Editing a minibinder against an AraC family regulator

The target is an AraC family transcriptional regulator from Alistipes indistinctus.

Target sequence: MIETPQTEEPDNFKCHVLIIAPEFLQNLNVDTKHMMPLFLKIATHPCLELSPDESRTLRNFIALIEQETLGEKTEFATDIVSSLISATIYKVGDILGNYLSEHPEVESPVHNRAGAYFKQFTQLLGEHYRRERSVGFYARQLCITPKYLTTLIKHISGKSVSDWIDSYVTLEAKTLLKYSNMSVQEIAYYLNFPNQSFFGSYFKRNTGMSPSQYKAKQ

Starting binder: MKIRIYTFDSFEDLIEKIKELIEEIEFDEILLIIIKIHKDGKLYLFPYINFKKGEQVLKDIQQYN

Co-folded model of the target and the binder:
């Protein structure tokens, strides 16, 4: 007796791929310090089965994002896309969290510890980036060596500790240049640079243009 | 571009596009993959935060086809 499974429908393969640039993610109101540990915990199990409802929800979000990105640019189009991306990321977080709750054997003690350090690092960075730009400061706060912190953060996030610090400082500088009444000199002192010249060089190294050029640009 | 969305109706097209993206994607871009796989009738998610090594992403997708 031969049993042959048959597909009653045409090939039902359907795949969506969503790729988000890191600079876009930096502008989102998403709790990345809670999201990164979830992705780390499932790193050895990179394929999760979705329920039909979970799949439908994610596909609906992706379709809405696609509709907004392909349509005419409107006053709130970027805000709409940002909100949809945030919702999608949070929904993935829910799925990962539920999966890990149901499959505790998937978690690795090494990855859980590394995730905890990453979360603590990003919290310290958010509190101190205006005044503390040294890797050594953050490593001391975490009671680990600068080498270990750098290796861990680079491995988890793909970015060095210095790159993370520079990203936070540069984003704040851009915000102040565009949306505050502060002079370049006032911004330099606010961000705890020794002088305007030092800030200018730092900003140009990280953005490709001087603070004055950036302020004059849209 | 800040956001890229691709939709594929065949596994072969997905694989070809991933090979193309391996050469193009910056190391620190976030990659989120949602795949409906019909071999066993199940639906799968491949969530990546960093495009660490595109070759590994490709290997994972092919292994779980």
């Amino acid at each position: 007796m031969i049993e042959t499974p048959q597909t009653e429908e045409p090939d039902n393969f359907k795949c969506h791929v969503l790729i988000i640039a890191p600079e876009f993610l930096q502008n989102l109101n998403v709790d990345t310090k809670h999201m990164m540990p979830l992705f780390l915990k499932i790193a050895t199990h990179p394929c999760l089965e979705l329920s039909p409802d979970e799949s439908r929800t994610l596909r609906n979000f992706i379709a809405l994002i696609e509709q907004e990105t392909l349509g005419e640019k409107t006053e709130f189009a970027t805000d709409i896309v940002s909100s949809l991306i945030s919702a999608t990321i949070y929904k993935v977080g829910d799925i990962l969290g539920n999966y890990l709750s149901e499959h505790p054997e998937v978690e690795s003690p090494v990855h859980n510890r590394a995730g905890a350090y990453f979360k603590q690092f990003t919290q310290l960075l958010g509190e101190h980036y205006r005044r503390e730009r040294s890797v050594g400061f953050y490593a001391r706060q975490l009671c680990i060596t600068p080498k270990y912190l750098t290796t861990l953060i680079k491995h988890i996030s793909g970015k060095s500790v210095s790159d993370w610090i520079d990203s936070y400082v540069t984003l704040e500088a851009k915000t102040l240049l565009k949306y505050s009444n502060m002079s370049v000199q006032e911004i330099a002192y606010y961000l705890n640079f020794p002088n305007q010249s030092f800030f200018g060089s730092y900003f140009k190294r990280n953005t490709g243009m001087s603070p004055s050029q950036y302020k004059a640009k849209q | 571009m800040k956001i890229r969305i691709y939709t594929f109706d065949s596994f072969e097209d997905l694989i070809e596009k991933i090979k193309e993206l391996i050469e193009e994607i910056e190391f620190d871009e976030i990659l989120l993959i949602i795949i409906k796989i019909h071999k066993d009738g199940k639906l799968y998610l491949f969530p990546y935060i960093n495009f660490k090594k595109g070759e590994q992403v490709l290997k994972d997708i092919q292994q779980y086809n």

Every structure and binding outcome here is a computational prediction, and none comes from an experiment.

What happens when the binder changes Ile3 to Val, Leu21 to Ala and Ile34 to Lys? The step is predicted to be severely damaging, so the starting design remains the current lead. Ile3 rests against target Phe24 and Ile85, and Leu21 against target Ile19, but the edited binder cannot be placed reliably. Smaller hydrophobic side chains and a new charge may both contribute.

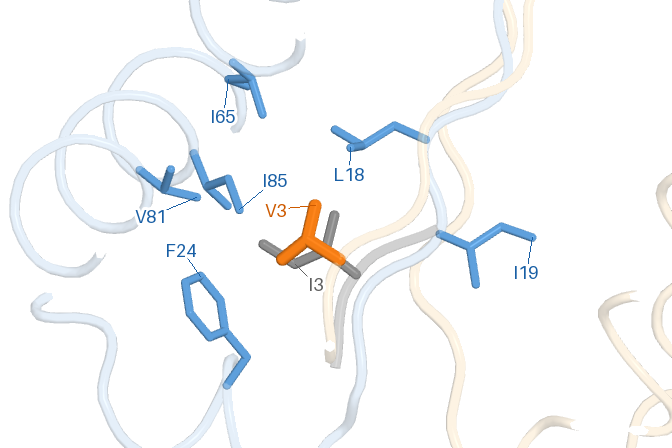
Ile3 to Val, with the old side chain gray, the new one orange, and target residues including Phe24 and Ile85 blue. These views use one predicted model apiece and draw its polar contacts as dashes; the text follows the consensus of the predictions, so the two can differ.

How does Ile33 to Gln fare? It is predicted to be tolerated, without gain, and is not kept. Ile33 only grazes the target, whereas Gln33 makes a backbone hydrogen bond with target Leu18. Losses elsewhere, including binder Pro47 against target Phe39, may offset this.

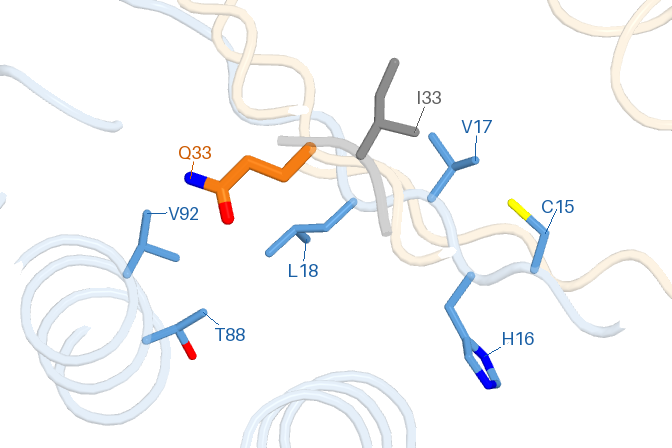
Ile33 to Gln near target His16, Val17 and Leu18.

What about Leu31 to Arg? This edit is predicted to be advantageous and enters the current lead. At this loop position, leucine hardly reaches target Leu18 and Ile19, while arginine lies against target Pro22, perhaps using the hydrocarbon part of its long side chain.

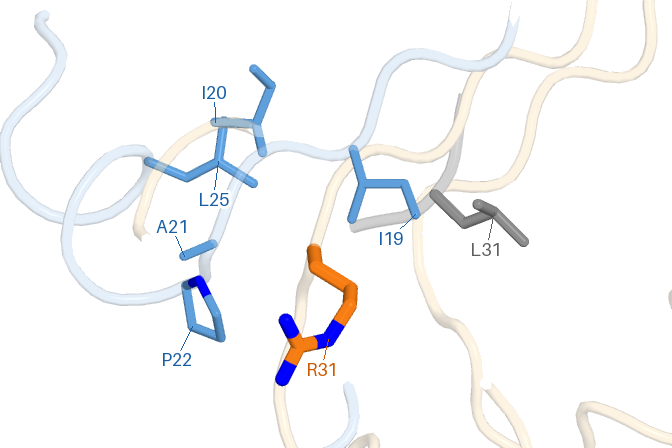
Leu31 to Arg near target Ile19 and Pro22, with the old binder overlaid on the new pose.

What follows from Lys2 to Glu, His38 to Tyr and Leu43 to Arg? Together they are predicted to be advantageous, and all carry forward. Glu2 retains contact with target Ala21 and Phe24 but not Glu23. The ring at binder position 38 trades target Asp11 for Pro10, and Arg43 adds target Pro52 to Leu50 and Ser55. Covering these prolines may help, though no edit can be singled out.

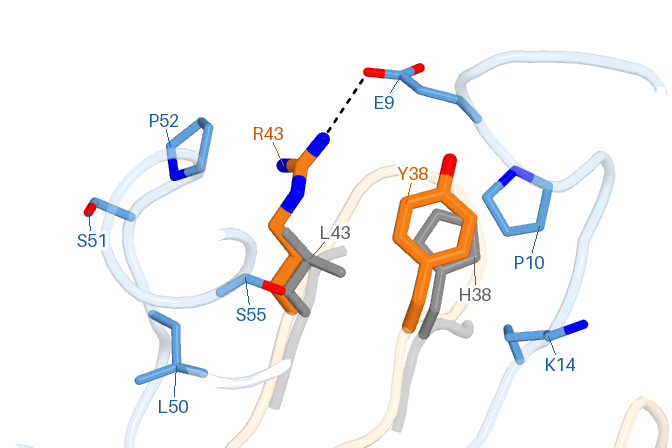
Leu43 to Arg and His38 to Tyr beside target Pro10, Leu50 and Pro52.

How does the binder respond to Ile33 to Leu, Ile37 to Gly, Lys42 to Glu and Tyr44 to Leu? The combination is predicted to be damaging and is dropped. Leu33 gains target Leu18 and Val92, but Gly37 has no side chain to cover target Phe13 and Cys15. The binder also shifts, possibly because flexible glycine loosens its strand.

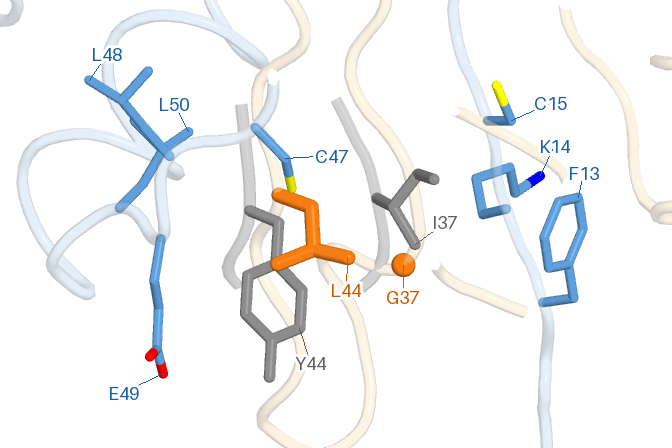
Tyr44 to Leu and Ile37 to Gly with target Phe13, Cys15, Cys47 and Glu49.

What does Leu45 to Asn do in the binder's third strand? Predicted to be damaging, it is discarded. Asparagine keeps the backbone bond to target Leu48 and still meets target Leu50 and Leu58. The likely cost is placing a polar amide among leucine side chains that cannot hydrogen bond with it.

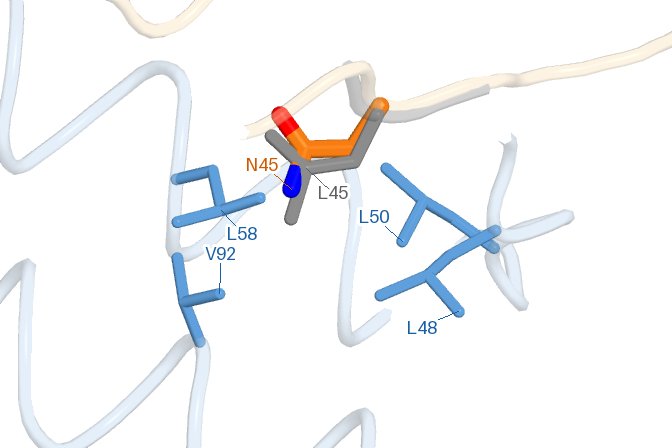
Leu45 to Asn among target Leu48, Leu50 and Leu58, with the old binder overlaid on the new pose.

And Asp60 to Val, in the second helix? The swap is predicted to be tolerated, leaving the current lead unchanged. Either side chain touches target Pro46, suggesting that this contact needs no charge.

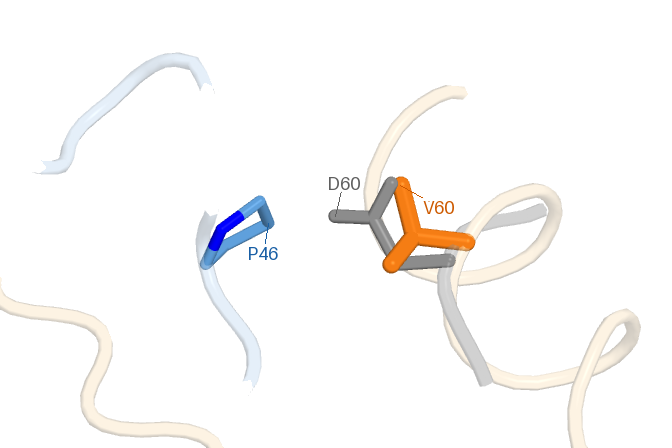
Asp60 to Val beside target Pro46, with the old binder overlaid on the new pose.

Where do Arg4 to Ile, Asp9 to Trp, Arg31 to Ile and Lys52 to His take the design? This step is predicted to be damaging and is set aside. Position 4 keeps its backbone bond, but Trp9 replaces a salt bridge to target Lys14 with simple packing, and Ile31 holds target Pro22 while losing Ala21. Either loss might matter.

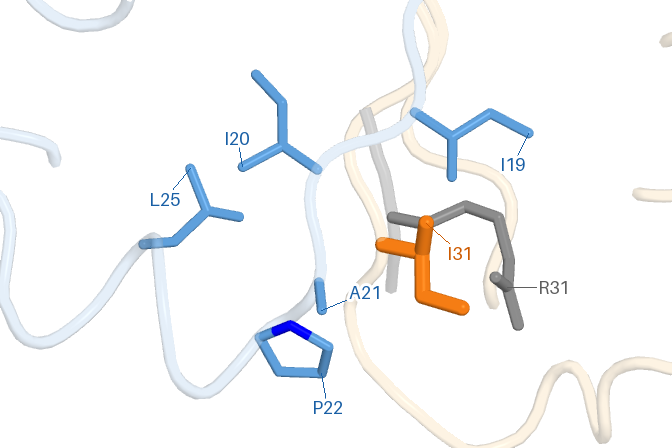
Arg31 to Ile near target Ala21 and Pro22.

What comes of Tyr38 to Phe? The predicted effect is neutral, and tyrosine stays. Packing against target Pro10 and the backbone bond to target Lys14 both persist, so the hydroxyl appears dispensable.

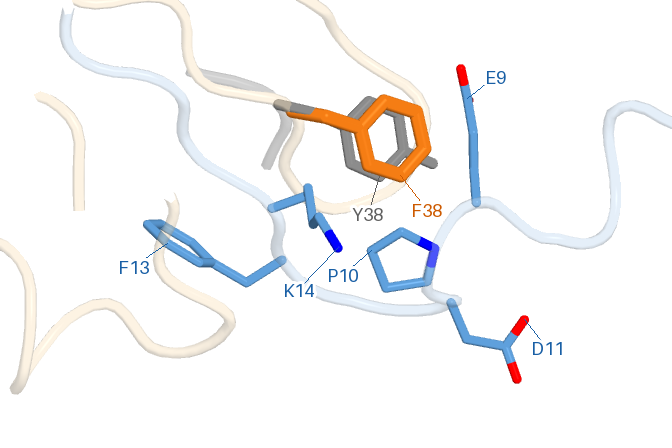
Tyr38 to Phe beside target Pro10 and Lys14.

How do Phe8 to Met, Ile35 to Gln, Ile37 to Gln and Tyr48 to Arg perform? As a group they are predicted to be damaging, and none is retained. Gln35 gains hydrogen bonds to target Ser55 and Arg59 but leaves Val17. Met8 and Gln37 both stop packing against target Cys15, and Arg48 moves from target Pro46 to Ala43. The new polar bonds seemingly cannot repay the lost hydrophobic cover.

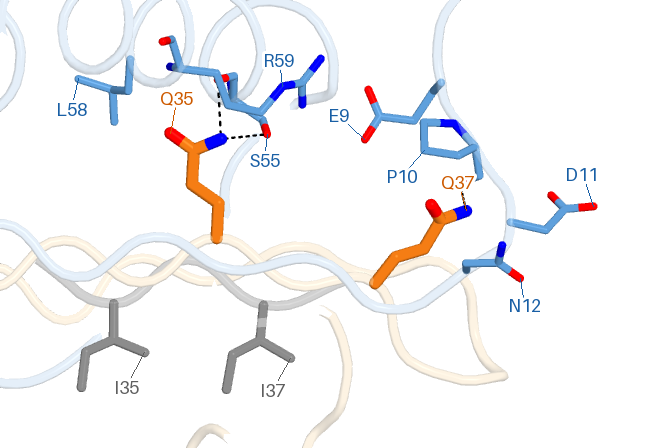
Ile35 to Gln and Ile37 to Gln near target Asn12, Ser55 and Arg59, with the old binder overlaid on the new pose.

What if the edits are Ile3 to Tyr, Ile33 to Phe and Lys42 to Arg? They are predicted to be tolerated, and the current lead stands. Tyr3 hydrogen bonds to target Thr69 and Arg42 forms a salt bridge with target Glu49, but Phe33 loses target Ile19, so gains and losses may cancel.

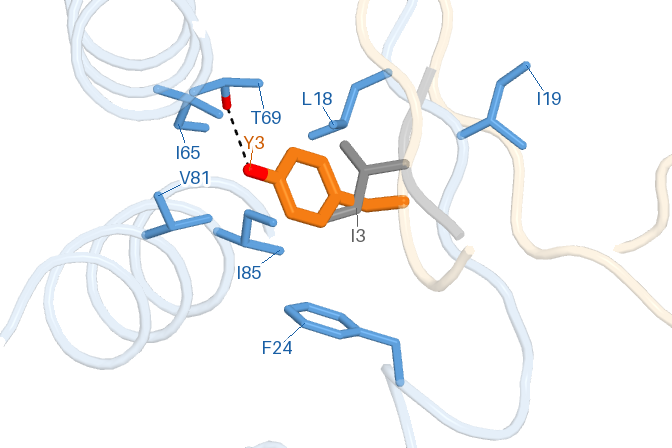
Ile3 to Tyr among target Phe24, Thr69, Val81 and Ile85.

What is the effect of Tyr38 to Trp, Leu45 to His and Tyr64 to Gln? The trio is predicted to be severely damaging and goes no further. In the current lead, Tyr38 covers target Pro10, Leu45 meets target Leu50 and Leu58, and Tyr64 lies on target Cys47. No dependable arrangement emerges after the edits. A polar ring among the leucines is a plausible cause, echoing asparagine at position 45, but the other edits may share the blame.

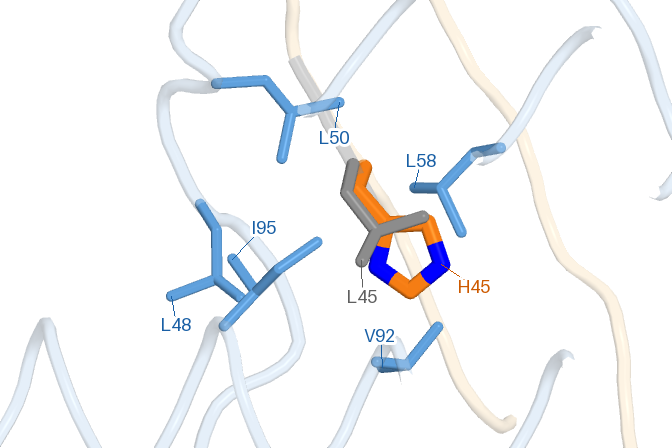
Leu45 to His with target Leu48, Leu50 and Leu58.

What results from Asp9 to Tyr, Arg31 to Leu and Tyr48 to Phe? The set is predicted to be neutral and is not adopted. Tyr9 gives up the salt bridge to target Lys14, while Phe48 stays on target Pro46. Leu31 now nestles against target Ile20, Leu25 and Ile89, so arginine's earlier advantage may depend on its surroundings.

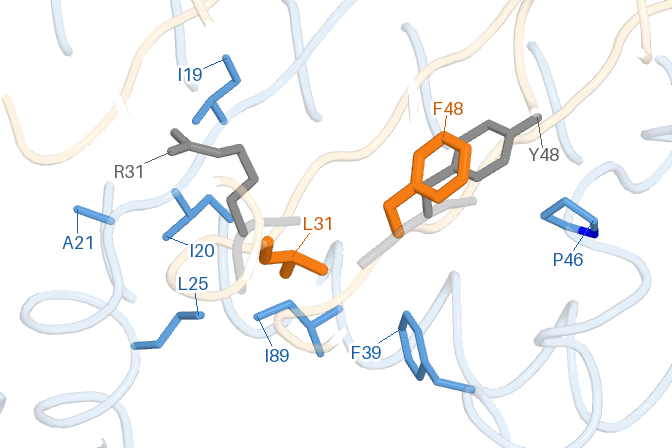
Arg31 to Leu and Tyr48 to Phe with target Ile20, Leu25, Pro46 and Ile89.

How about Leu14 to Met, Arg43 to His and Ile49 to Val? These are predicted to be tolerated, without displacing the current lead. Met14 adds target Phe13, His43 exchanges packing against target Pro52 for a hydrogen bond to Ser55, and the shorter Val49 keeps target Phe39 but loses Met36. The trades appear to balance.

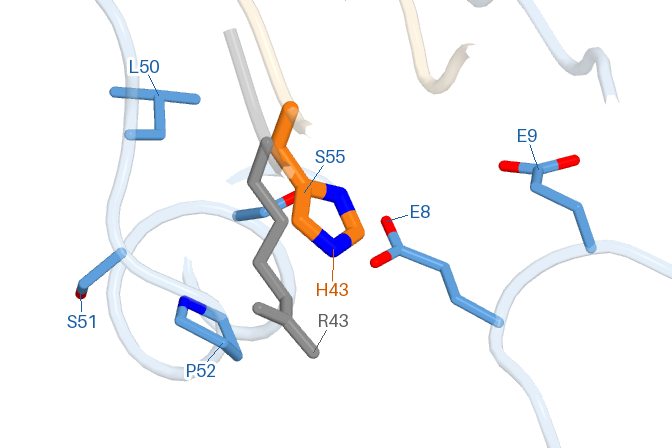
Arg43 to His beside target Leu50, Pro52 and Ser55.

What do Ile5 to Val, Ile30 to Pro, Lys36 to Val and Tyr44 to Arg bring? The step is predicted to be advantageous, and all four edits are kept. Lys36 sits close to the likewise positive target Arg59, whereas Val36 removes that charge while retaining the backbone bond to target His16 and packing against Leu58. Binder Thr7 also gains a hydrogen bond to target Glu66. The other edited positions lose contacts, so relief of repulsion is a reasonable explanation, though no edit is tested alone.

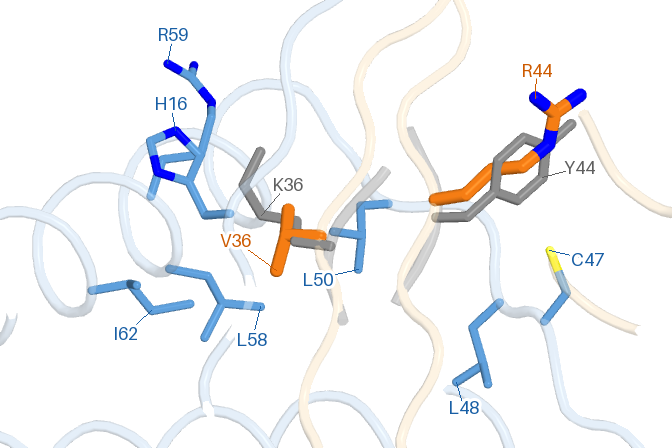
Lys36 to Val and Tyr44 to Arg near target His16, Cys47, Leu58 and Arg59.

This last design is the best overall, predicted to be far better than the start. It carries Lys2 to Glu, Ile5 to Val, Ile30 to Pro, Leu31 to Arg, Lys36 to Val, His38 to Tyr, Leu43 to Arg and Tyr44 to Arg.

Final binder: MEIRVYTFDSFEDLIEKIKELIEEIEFDEPRLIIIVIYKDGKRRLFPYINFKKGEQVLKDIQQYN

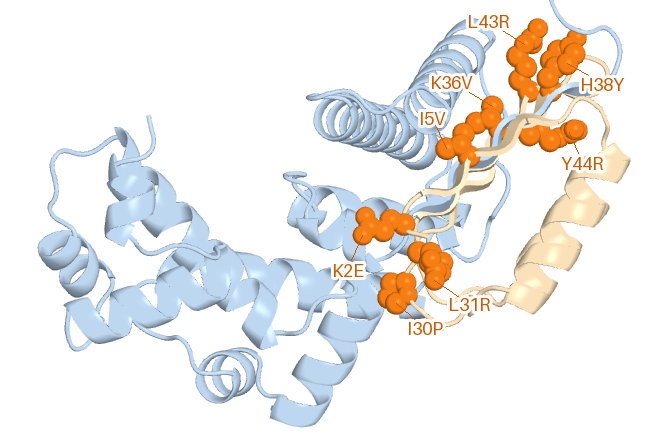
The final complex, with the target pale blue, the binder pale orange and side chains that differ from the start as orange spheres.

The predictions favor a binder whose strands pair with the target's backbone: positions 2 to 8 and 32 to 38 along target Lys14 to Ala21, and positions 43 and 45 along target Leu50 and Leu48. They favor hydrophobic side chains over this framework, with binder Ile3 against target Phe24 and Ile85, binder Phe8 and positions 32 to 37 around target Phe13 to Ile20, and, most clearly, binder Leu45 against target Leu50 and Leu58. Beside the target's prolines, tyrosine or phenylalanine suits binder position 38, and arginine suits 31 and 43 without appearing essential. The predictions argue against a polar residue at 45 and, less directly because the edits come in groups, against glycine or glutamine at 37 and lysine at 34 or 36.